Scientist: The target is a bacterial DUF4326 domain-containing protein: MTPRRIQMSRARPWRAENPDAVIVARPTKWGNPFDFRAAAEAGYSDGRRDAADAFAEWLRGEDWGIPQGQTRAGMAAKLVVIRRSLHELRGHDLACWCPPGPCHADVLLRIANKEN

The starting minibinder is: SKNLSGAEQRLSREAKQLIPDLRRDMAETEAQYPATLARLQQMADEGDDDQDKDDILKQYAEYLQQYYAAAQEALEENQALYDRHNN

Predicted complex (target, then binder):
Amino acid sequence: MTPRRIQMSRARPWRAENPDAVIVARPTKWGNPFDFRAAAEAGYSDGRRDAADAFAEWLRGEDWGIPQGQTRAGMAAKLVVIRRSLHELRGHDLACWCPPGPCHADVLLRIANKEN
Amino acid sequence: SKNLSGAEQRLSREAKQLIPDLRRDMAETEAQYPATLARLQQMADEGDDDQDKDDILKQYAEYLQQYYAAAQEALEENQALYDRHNN
């Protein structure tokens, strides 16, 4: 049985069908601190894909730079919280606002359910 | 001690740089709380039900507690390192 990403929606009763799903949207600890919307509007990036990729690289310890309004120390503290909490996601469907396509929730699914 | 190892000197310099950044991040996180609550209310108005908002608020409170604990641990470790090498 493979946990999956769930799209949150008022128009669909996603919660009744997924009572154990964990919301991973901002401002929860699981929210993606990387936001490429402005760059995508300016034509510099595929905003959703780039944000998901940055999230994955950050969780792996890659130096992706510091998002606007953050510091290296603050990002390190957030990473500690996420890493200490990842066991909470194991086996759970993950709910976010994202329509089909790249999403940081896919990254969380892969990392939280990784076998050793 | 007067004669710190190279590793101890580097750790002391890193602590001196990290302490103000950690304090600023903690203060900015606290200062963003009203804006975050406003965004959650907007999400409820845009089609999310009250249960989604309540879930997110609960997780946000948990996150803040965990973030402050992690930041405070880092701050205390760096402060102790700095004090040991400068007193």
């Amino acid at each position: 049985m493979t946990p999956r990403r769930i799209q949150m929606s008022r128009a669909r009763p996603w919660r009744a069908e997924n009572p154990d799903a964990v919301i991973v949207a901002r401002p929860t600890k699981w929210g993606n601190p990387f936001d490429f919307r402005a760059a995508a509007e300016a034509g510099y990036s595929d905003g959703r894909r780039d944000a998901a990729d940055a999230f994955a690289e950050w969780l792996r310890g890659e130096d992706w730079g510091i998002p606007q309004g953050q510091t290296r120390a603050g990002m390190a503290a957030k990473l500690v919280v996420i890493r200490r909490s990842l066991h909470e996601l194991r086996g759970h469907d993950l709910a976010c606002w994202c329509p089909p396509g790249p999403c940081h929730a896919d990254v969380l699914l892969r990392i939280a359910n990784k076998e050793n | 001690s007067k004669n710190l190892s190279g590793a101890e000197q580097r750790l002391s310099r890193e602590a001196k740089q990290l302490i103000p950044d950690l304090r600023r991040d903690m203060a900015e996180t606290e200062a963003q709380y009203p804006a975050t609550l406003a965004r959650l209310q907007q999400m409820a108005d845009e089609g999310d039900d009250d249960q989604d908002k309540d879930d997110i608020l609960k997780q946000y409170a948990e996150y803040l507690q965990q973030y402050y604990a992690a930041a405070q641990e880092a701050l205390e470790e760096n402060q102790a390192l700095y004090d040991r090498h400068n007193n």

Colleague: Every structure and outcome here is a computed prediction, not an experimental measurement.

Scientist: The binder's Leu18, in helix 1, rests against the target's Ala73. What is your verdict on aspartate in its place: a help, a hindrance, or neither?

Colleague: A large help to predicted binding, and this variant becomes the baseline. Asp18 keeps the Ala73 contact and forms a salt bridge with the target's Arg72. A polar side chain probably suits this charged neighborhood better than a greasy one.

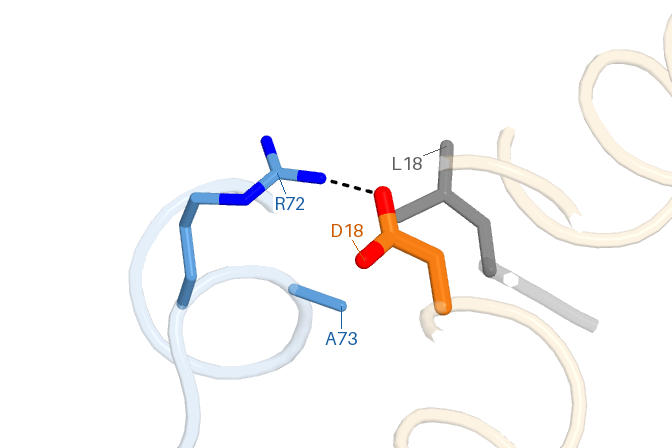
Aspartate (orange) in place of the binder's Leu18 (gray), with the target's Arg72 and Ala73 in blue. The close-ups each come from a single predicted structure, whose polar contacts are dashed; a bond that most other predictions lack is treated as absent in the text.

Scientist: Ala71, in binder helix 2, just grazes the target's Ala77. Does tyrosine in its place weaken the interaction?

Colleague: Yes, the predicted interaction is far weaker, so the baseline stays. The binder can no longer be placed reliably on the target, leaving no contacts to interpret. Most likely the ring is too large for the space.

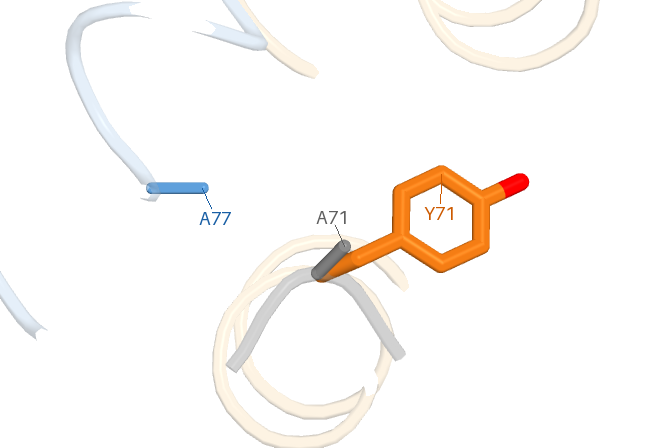
Tyrosine in place of the binder's Ala71, with the target's Ala77.

Scientist: Gln51, in binder helix 2, lies against the target's Arg15. Is the variant with glutamate there a stronger binder than the baseline?

Colleague: No, it is predicted to be about equivalent, and Gln51 stays. Glu51 keeps the contact and adds a salt bridge to Arg15. That arginine already has acidic partners in the binder's Asp52 and Asp55, so another may add little.

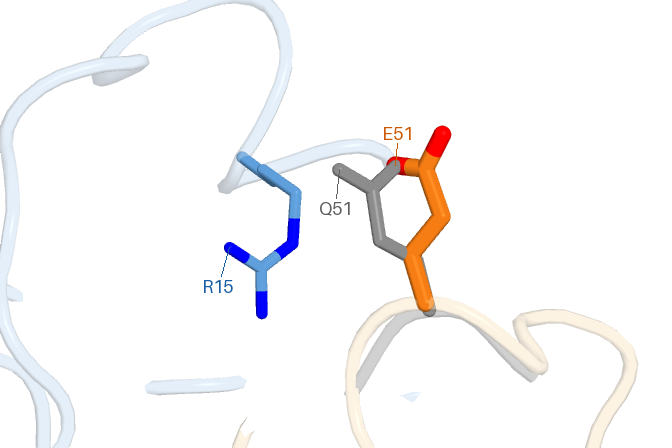
Glutamate in place of the binder's Gln51, with the target's Arg15.

Scientist: Ile56, in binder helix 2, sits against the target's Ile23 and Pro27. Would leucine in its place help or hurt?

Colleague: Neither, really, as modelled, so Ile56 stays. Leu56 touches Ile23 but not Pro27. The binder's Met43 gains contact with the target's Trp97, while its Asp55 and Tyr63 lose the target's Ile23 and Val81, respectively. Either hydrophobic shape seems acceptable.

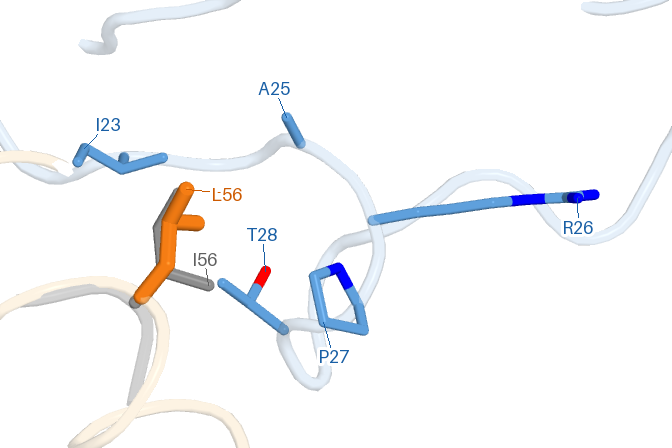
Leucine in place of the binder's Ile56, with target residues including Ile23, Pro27 and Thr28.

Scientist: Glu46, in binder helix 1, has no lasting contact with the target. How do you judge glutamine in its place?

Colleague: Neither a help nor a hindrance to predicted binding, and the edit is dropped. Gln46 has no consistent partner either, which may be why removing the charge matters little.

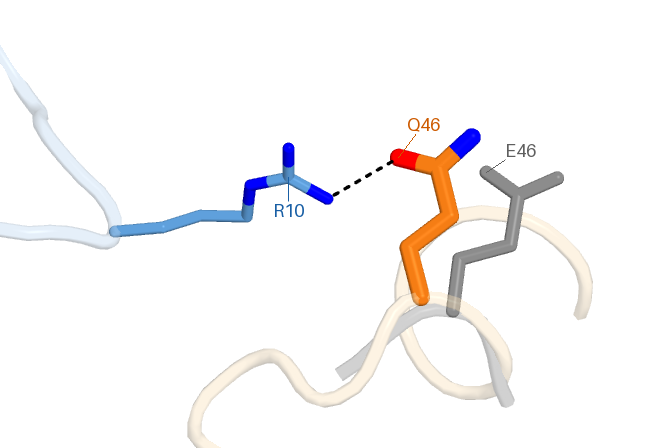
Glutamine in place of the binder's Glu46, with the target's Arg10.

Scientist: In binder helix 2, Gln51 touches the target's Arg15, while Gln59 hydrogen-bonds to the target's Ile23 backbone and touches its Thr28. Does aspartate in place of Gln51, together with phenylalanine in place of Gln59, weaken the interaction?

Colleague: Yes, it weakens the modelled interaction, and neither edit is kept. Asp51 still touches Arg15 and makes a backbone hydrogen bond with it. Phe59 lies against Ile23 and Thr28, but its ring cannot replace glutamine's hydrogen bond. The binder's Asp52, Asp55 and Tyr63 also lose their packing against the target's Met8, Ile23 and Val81, respectively. These losses may explain the decline, though neither edit can be blamed alone.

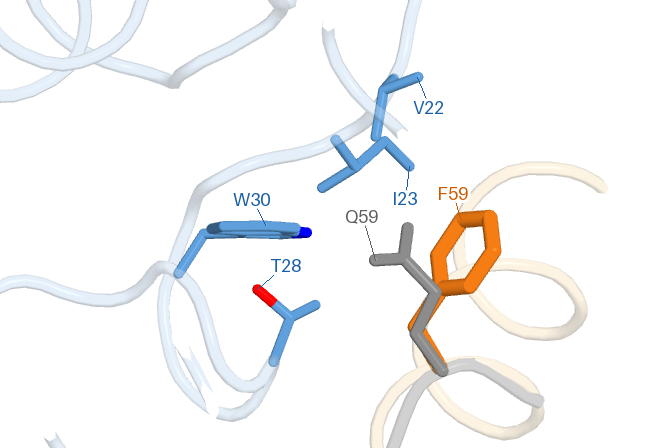
Phenylalanine in place of the binder's Gln59, with the target's Val22, Ile23, Thr28 and Trp30.

Scientist: Asp49, in the loop between the binder's helices, has no regular partner on the target. Does asparagine in its place make a stronger binder?

Colleague: No, predicted binding is about equivalent, so Asp49 stays. Asn49 reaches the target's Arg10, but that touch appears to be worth little.

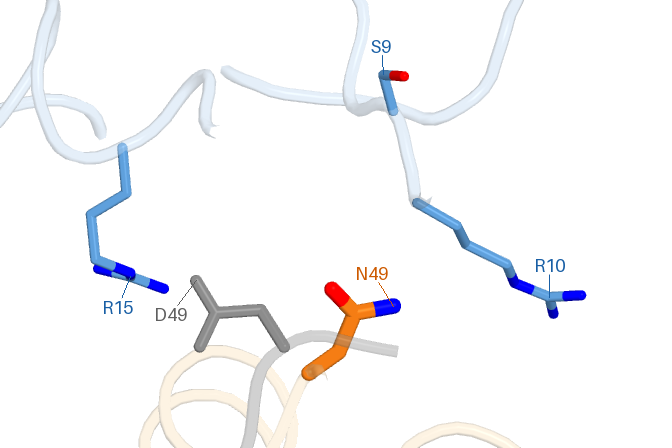
Asparagine in place of the binder's Asp49, with the target's Ser9, Arg10 and Arg15.

Scientist: In binder helix 2, Asp55 forms a salt bridge with the target's Arg15 and touches its Ile23, while His85 makes no sustained contact. Would glutamine in place of Asp55, plus leucine in place of His85, help or hurt?

Colleague: Help, according to the prediction, and both edits enter the baseline. Gln55 keeps the Ile23 contact and hydrogen-bonds to the target's Arg15 and Ala21 backbone. The binder's Gln59 also settles against Ile23. Leu85 still has no stable target contact. Glutamine's ability to both donate and accept hydrogen bonds may help, or leucine may stabilize the helix; this variant cannot separate them.

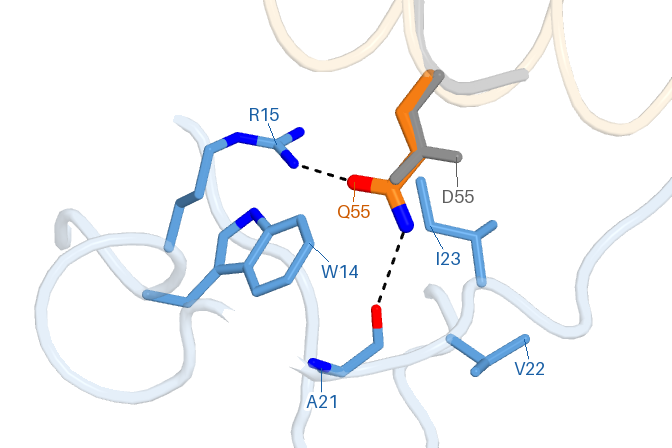
Glutamine in place of the binder's Asp55, with target residues including Arg15, Ala21 and Ile23.

Scientist: So the binder's Gln55 now engages the target's Arg15, Ala21 and Ile23. What is your verdict on valine in its place?

Colleague: No real difference in predicted binding, and Gln55 stays. Val55 retains only the Ile23 contact. Apparently the hydrogen bonds are dispensable, or hydrophobic packing makes up for them.

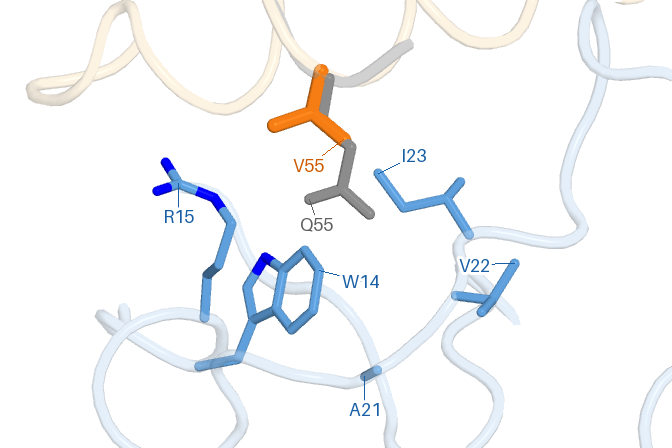
Valine in place of the binder's Gln55, with target residues including Arg15, Ala21 and Ile23.

Scientist: Starting from those same contacts, does isoleucine in place of the binder's Gln55 weaken the interaction?

Colleague: No, the computed interaction is essentially unaffected, and the baseline holds. Ile55 leans on the target's Arg15 and Ile23, while the binder's Gln51 and Gln59 lose their respective packing against those residues. The position seems to accept neutral side chains, polar or hydrophobic.

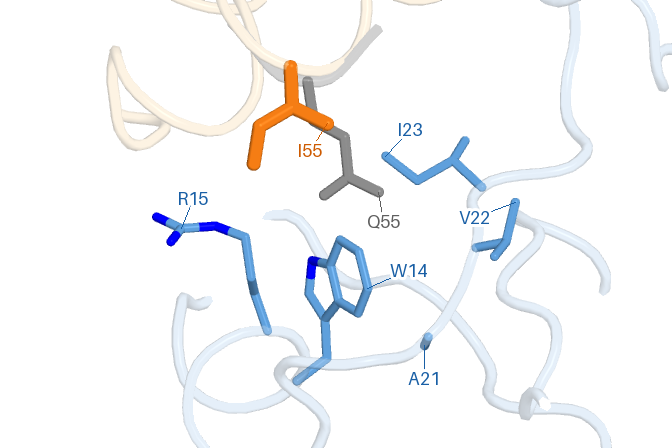
Isoleucine in place of the binder's Gln55, with target residues including Arg15, Ala21 and Ile23.

Scientist: The binder's Asp18 pairs with the target's Arg72 and touches its Ala73. Is the variant with glutamine there stronger than the baseline?

Colleague: No, about equivalent in the prediction, so Asp18 stays. Gln18 keeps the Ala73 contact without the salt bridge. That suggests aspartate's advantage over leucine owes more to polarity than to the charge pair.

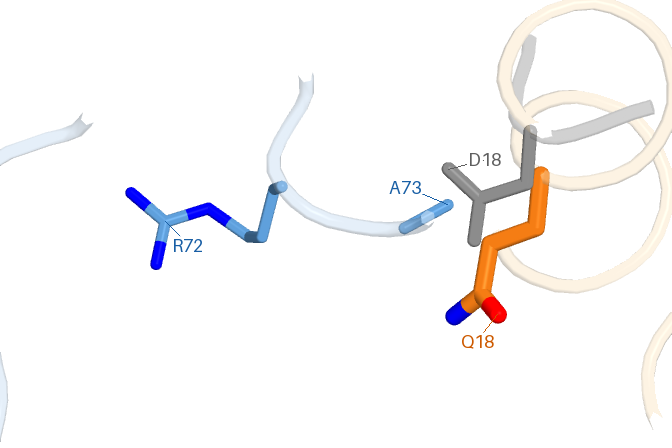
Glutamine in place of the binder's Asp18, with the target's Arg72 and Ala73.

Scientist: Asp25, in binder helix 1, currently lies against the target's Gly74 and forms a salt bridge with its Lys78. Would tyrosine in its place help or hurt?

Colleague: Hurt, and the predicted loss is large, so the edit is dropped. Tyr25 touches Gly74 but has no salt bridge. The binder's Asp18, Asp21 and Thr36 lose contact with the target's Ala73, Thr71 and Pro27, respectively, although its Asp50 gains a salt bridge to the target's Arg10. The bulky ring plausibly nudges helix 1 out of position.

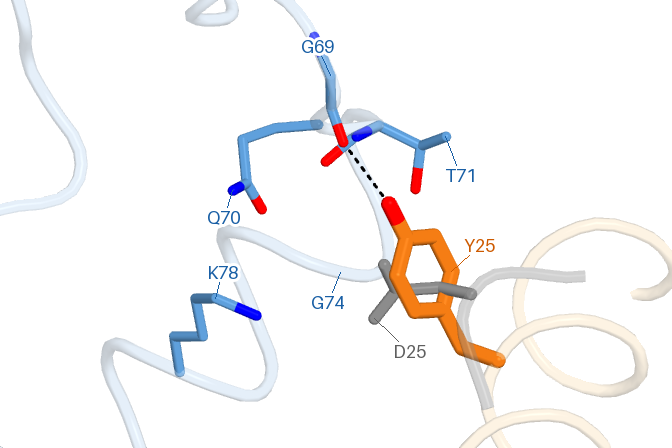
Tyrosine in place of the binder's Asp25, with target residues including Thr71, Gly74 and Lys78.

Scientist: Asp21, in binder helix 1, touches the target's Thr71, and Tyr60, in binder helix 2, rests on the target's Pro27. Is glutamine in place of each a help, a hindrance, or neither?

Colleague: Neither, really, by prediction, and the baseline stands. Gln21 still touches Thr71, while Gln60 only brushes the target's Pro27 and Thr28. The binder's Glu14 and Gln17 pick up the target's Arg72, but other contacts go, including a salt bridge from the binder's Glu46 to the target's Arg10. Gains and losses may cancel.

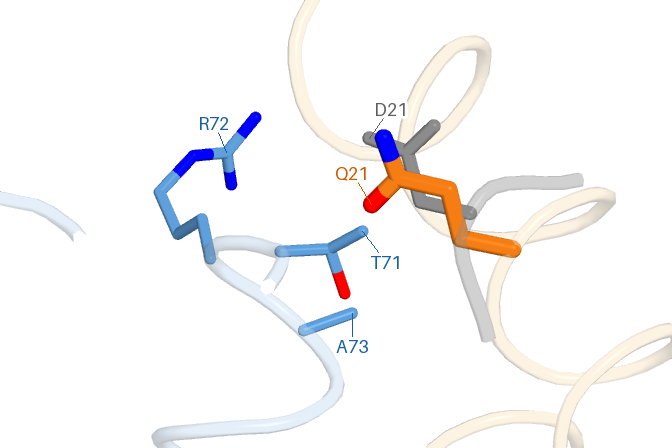
Glutamine in place of the binder's Asp21, with the target's Thr71, Arg72 and Ala73.

Scientist: Pro20, in binder helix 1, has no persistent target contact. Gln66, in helix 2, hydrogen-bonds to the target's Lys29 and touches its Val81. Does arginine in place of Pro20, with glutamate in place of Gln66, weaken the interaction?

Colleague: No, the modelled interaction is essentially unaffected, and neither edit is carried forward. Arg20 finds no lasting partner. Glu66 keeps Val81 and forms a salt bridge with Lys29, but sits near the target's negatively charged Glu88, and the binder's Glu62 loses its own bridge to Lys29. The new attraction is probably offset.

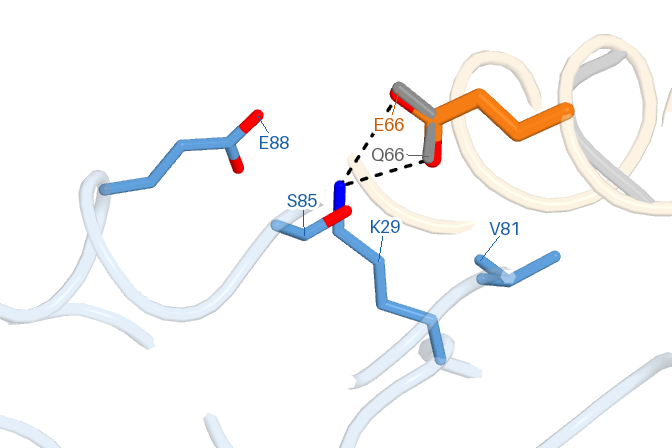
Glutamate in place of the binder's Gln66, with the target's Lys29, Val81, Ser85 and Glu88.

Scientist: The binder's Asp25 still touches the target's Gly74 and pairs with its Lys78. Is the variant with isoleucine there a stronger binder?

Colleague: Yes, it is predicted to be stronger, and it becomes the baseline. Ile25 only skims the target's Thr71, Ala73 and Gly74. Lys78 now hydrogen-bonds to the binder's Tyr63, and the binder's Glu14 and Gln17 engage the target's Arg72, while its Thr36, Glu46 and Glu62 lose contacts. Isoleucine, less bulky than tyrosine, may let helix 1 settle better, but its own contacts do not explain the gain.

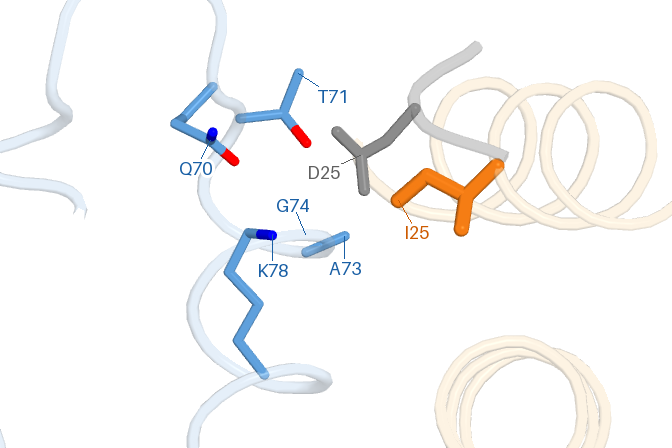
Isoleucine in place of the binder's Asp25, with target residues including Thr71, Ala73, Gly74 and Lys78.

Scientist: In binder helix 2, Tyr63 touches the target's Lys29 and Val81 and hydrogen-bonds to its Lys78, while Glu73 forms a salt bridge with the target's Arg84. Would phenylalanine in place of Tyr63, with aspartate in place of Glu73, help or hurt?

Colleague: Neither, really, in the prediction, so the baseline stays. Phe63 loses the hydrogen bond but lies against Lys29, Lys78 and Val81. The shorter Asp73 hardly reaches Arg84, while the binder's Glu62 regains its bridge to Lys29. That bridge and the ring's packing may cover the losses.

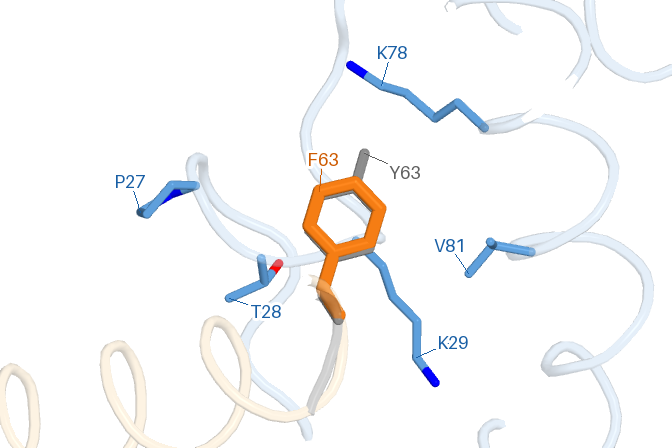
Phenylalanine in place of the binder's Tyr63, with target residues including Lys29, Lys78 and Val81.

Scientist: Which design ranks best overall?

Colleague: The one with aspartate in place of Leu18, isoleucine in place of Asp25, glutamine in place of Asp55 and leucine in place of His85. It is predicted to bind far better than the start, with a confidently modelled interface: SKNLSGAEQRLSREAKQDIPDLRRIMAETEAQYPATLARLQQMADEGDDDQDKDQILKQYAEYLQQYYAAAQEALEENQALYDRLNN

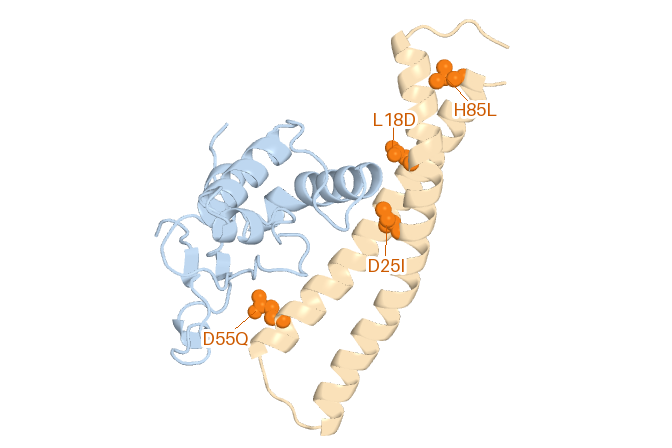
The whole final complex, with the target pale blue, the binder pale orange and the side chains that differ from the start as orange spheres.

Scientist: What does this target want from a binder?

Colleague: The predictions favor an interface carried mostly by binder helix 2. Facing the target's Arg15, Ile23 and Pro27, it offers acidic Asp52, a neutral residue at 55, isoleucine or leucine at 56, and Gln59 for a hydrogen bond to the target's backbone. Further along, aromatic rings at binder positions 63 and 67 and small Ala70 cover the target's helix from Ala77 to Val81, while the binder's Gln66 and Glu73 meet the target's Lys29 and Arg84. Positions 52, 67 and 70 are never varied, so their roles rest on modelled contacts alone.

On binder helix 1, the predictions favor a polar residue at 18, beside the target's Arg72, and isoleucine at 25. Extra salt bridges from binder positions 51 or 66 bring no evident gain. What they disfavor in the binder is bulky tyrosine at 25 or 71, leucine at 18, and aspartate at 51 combined with phenylalanine at 59.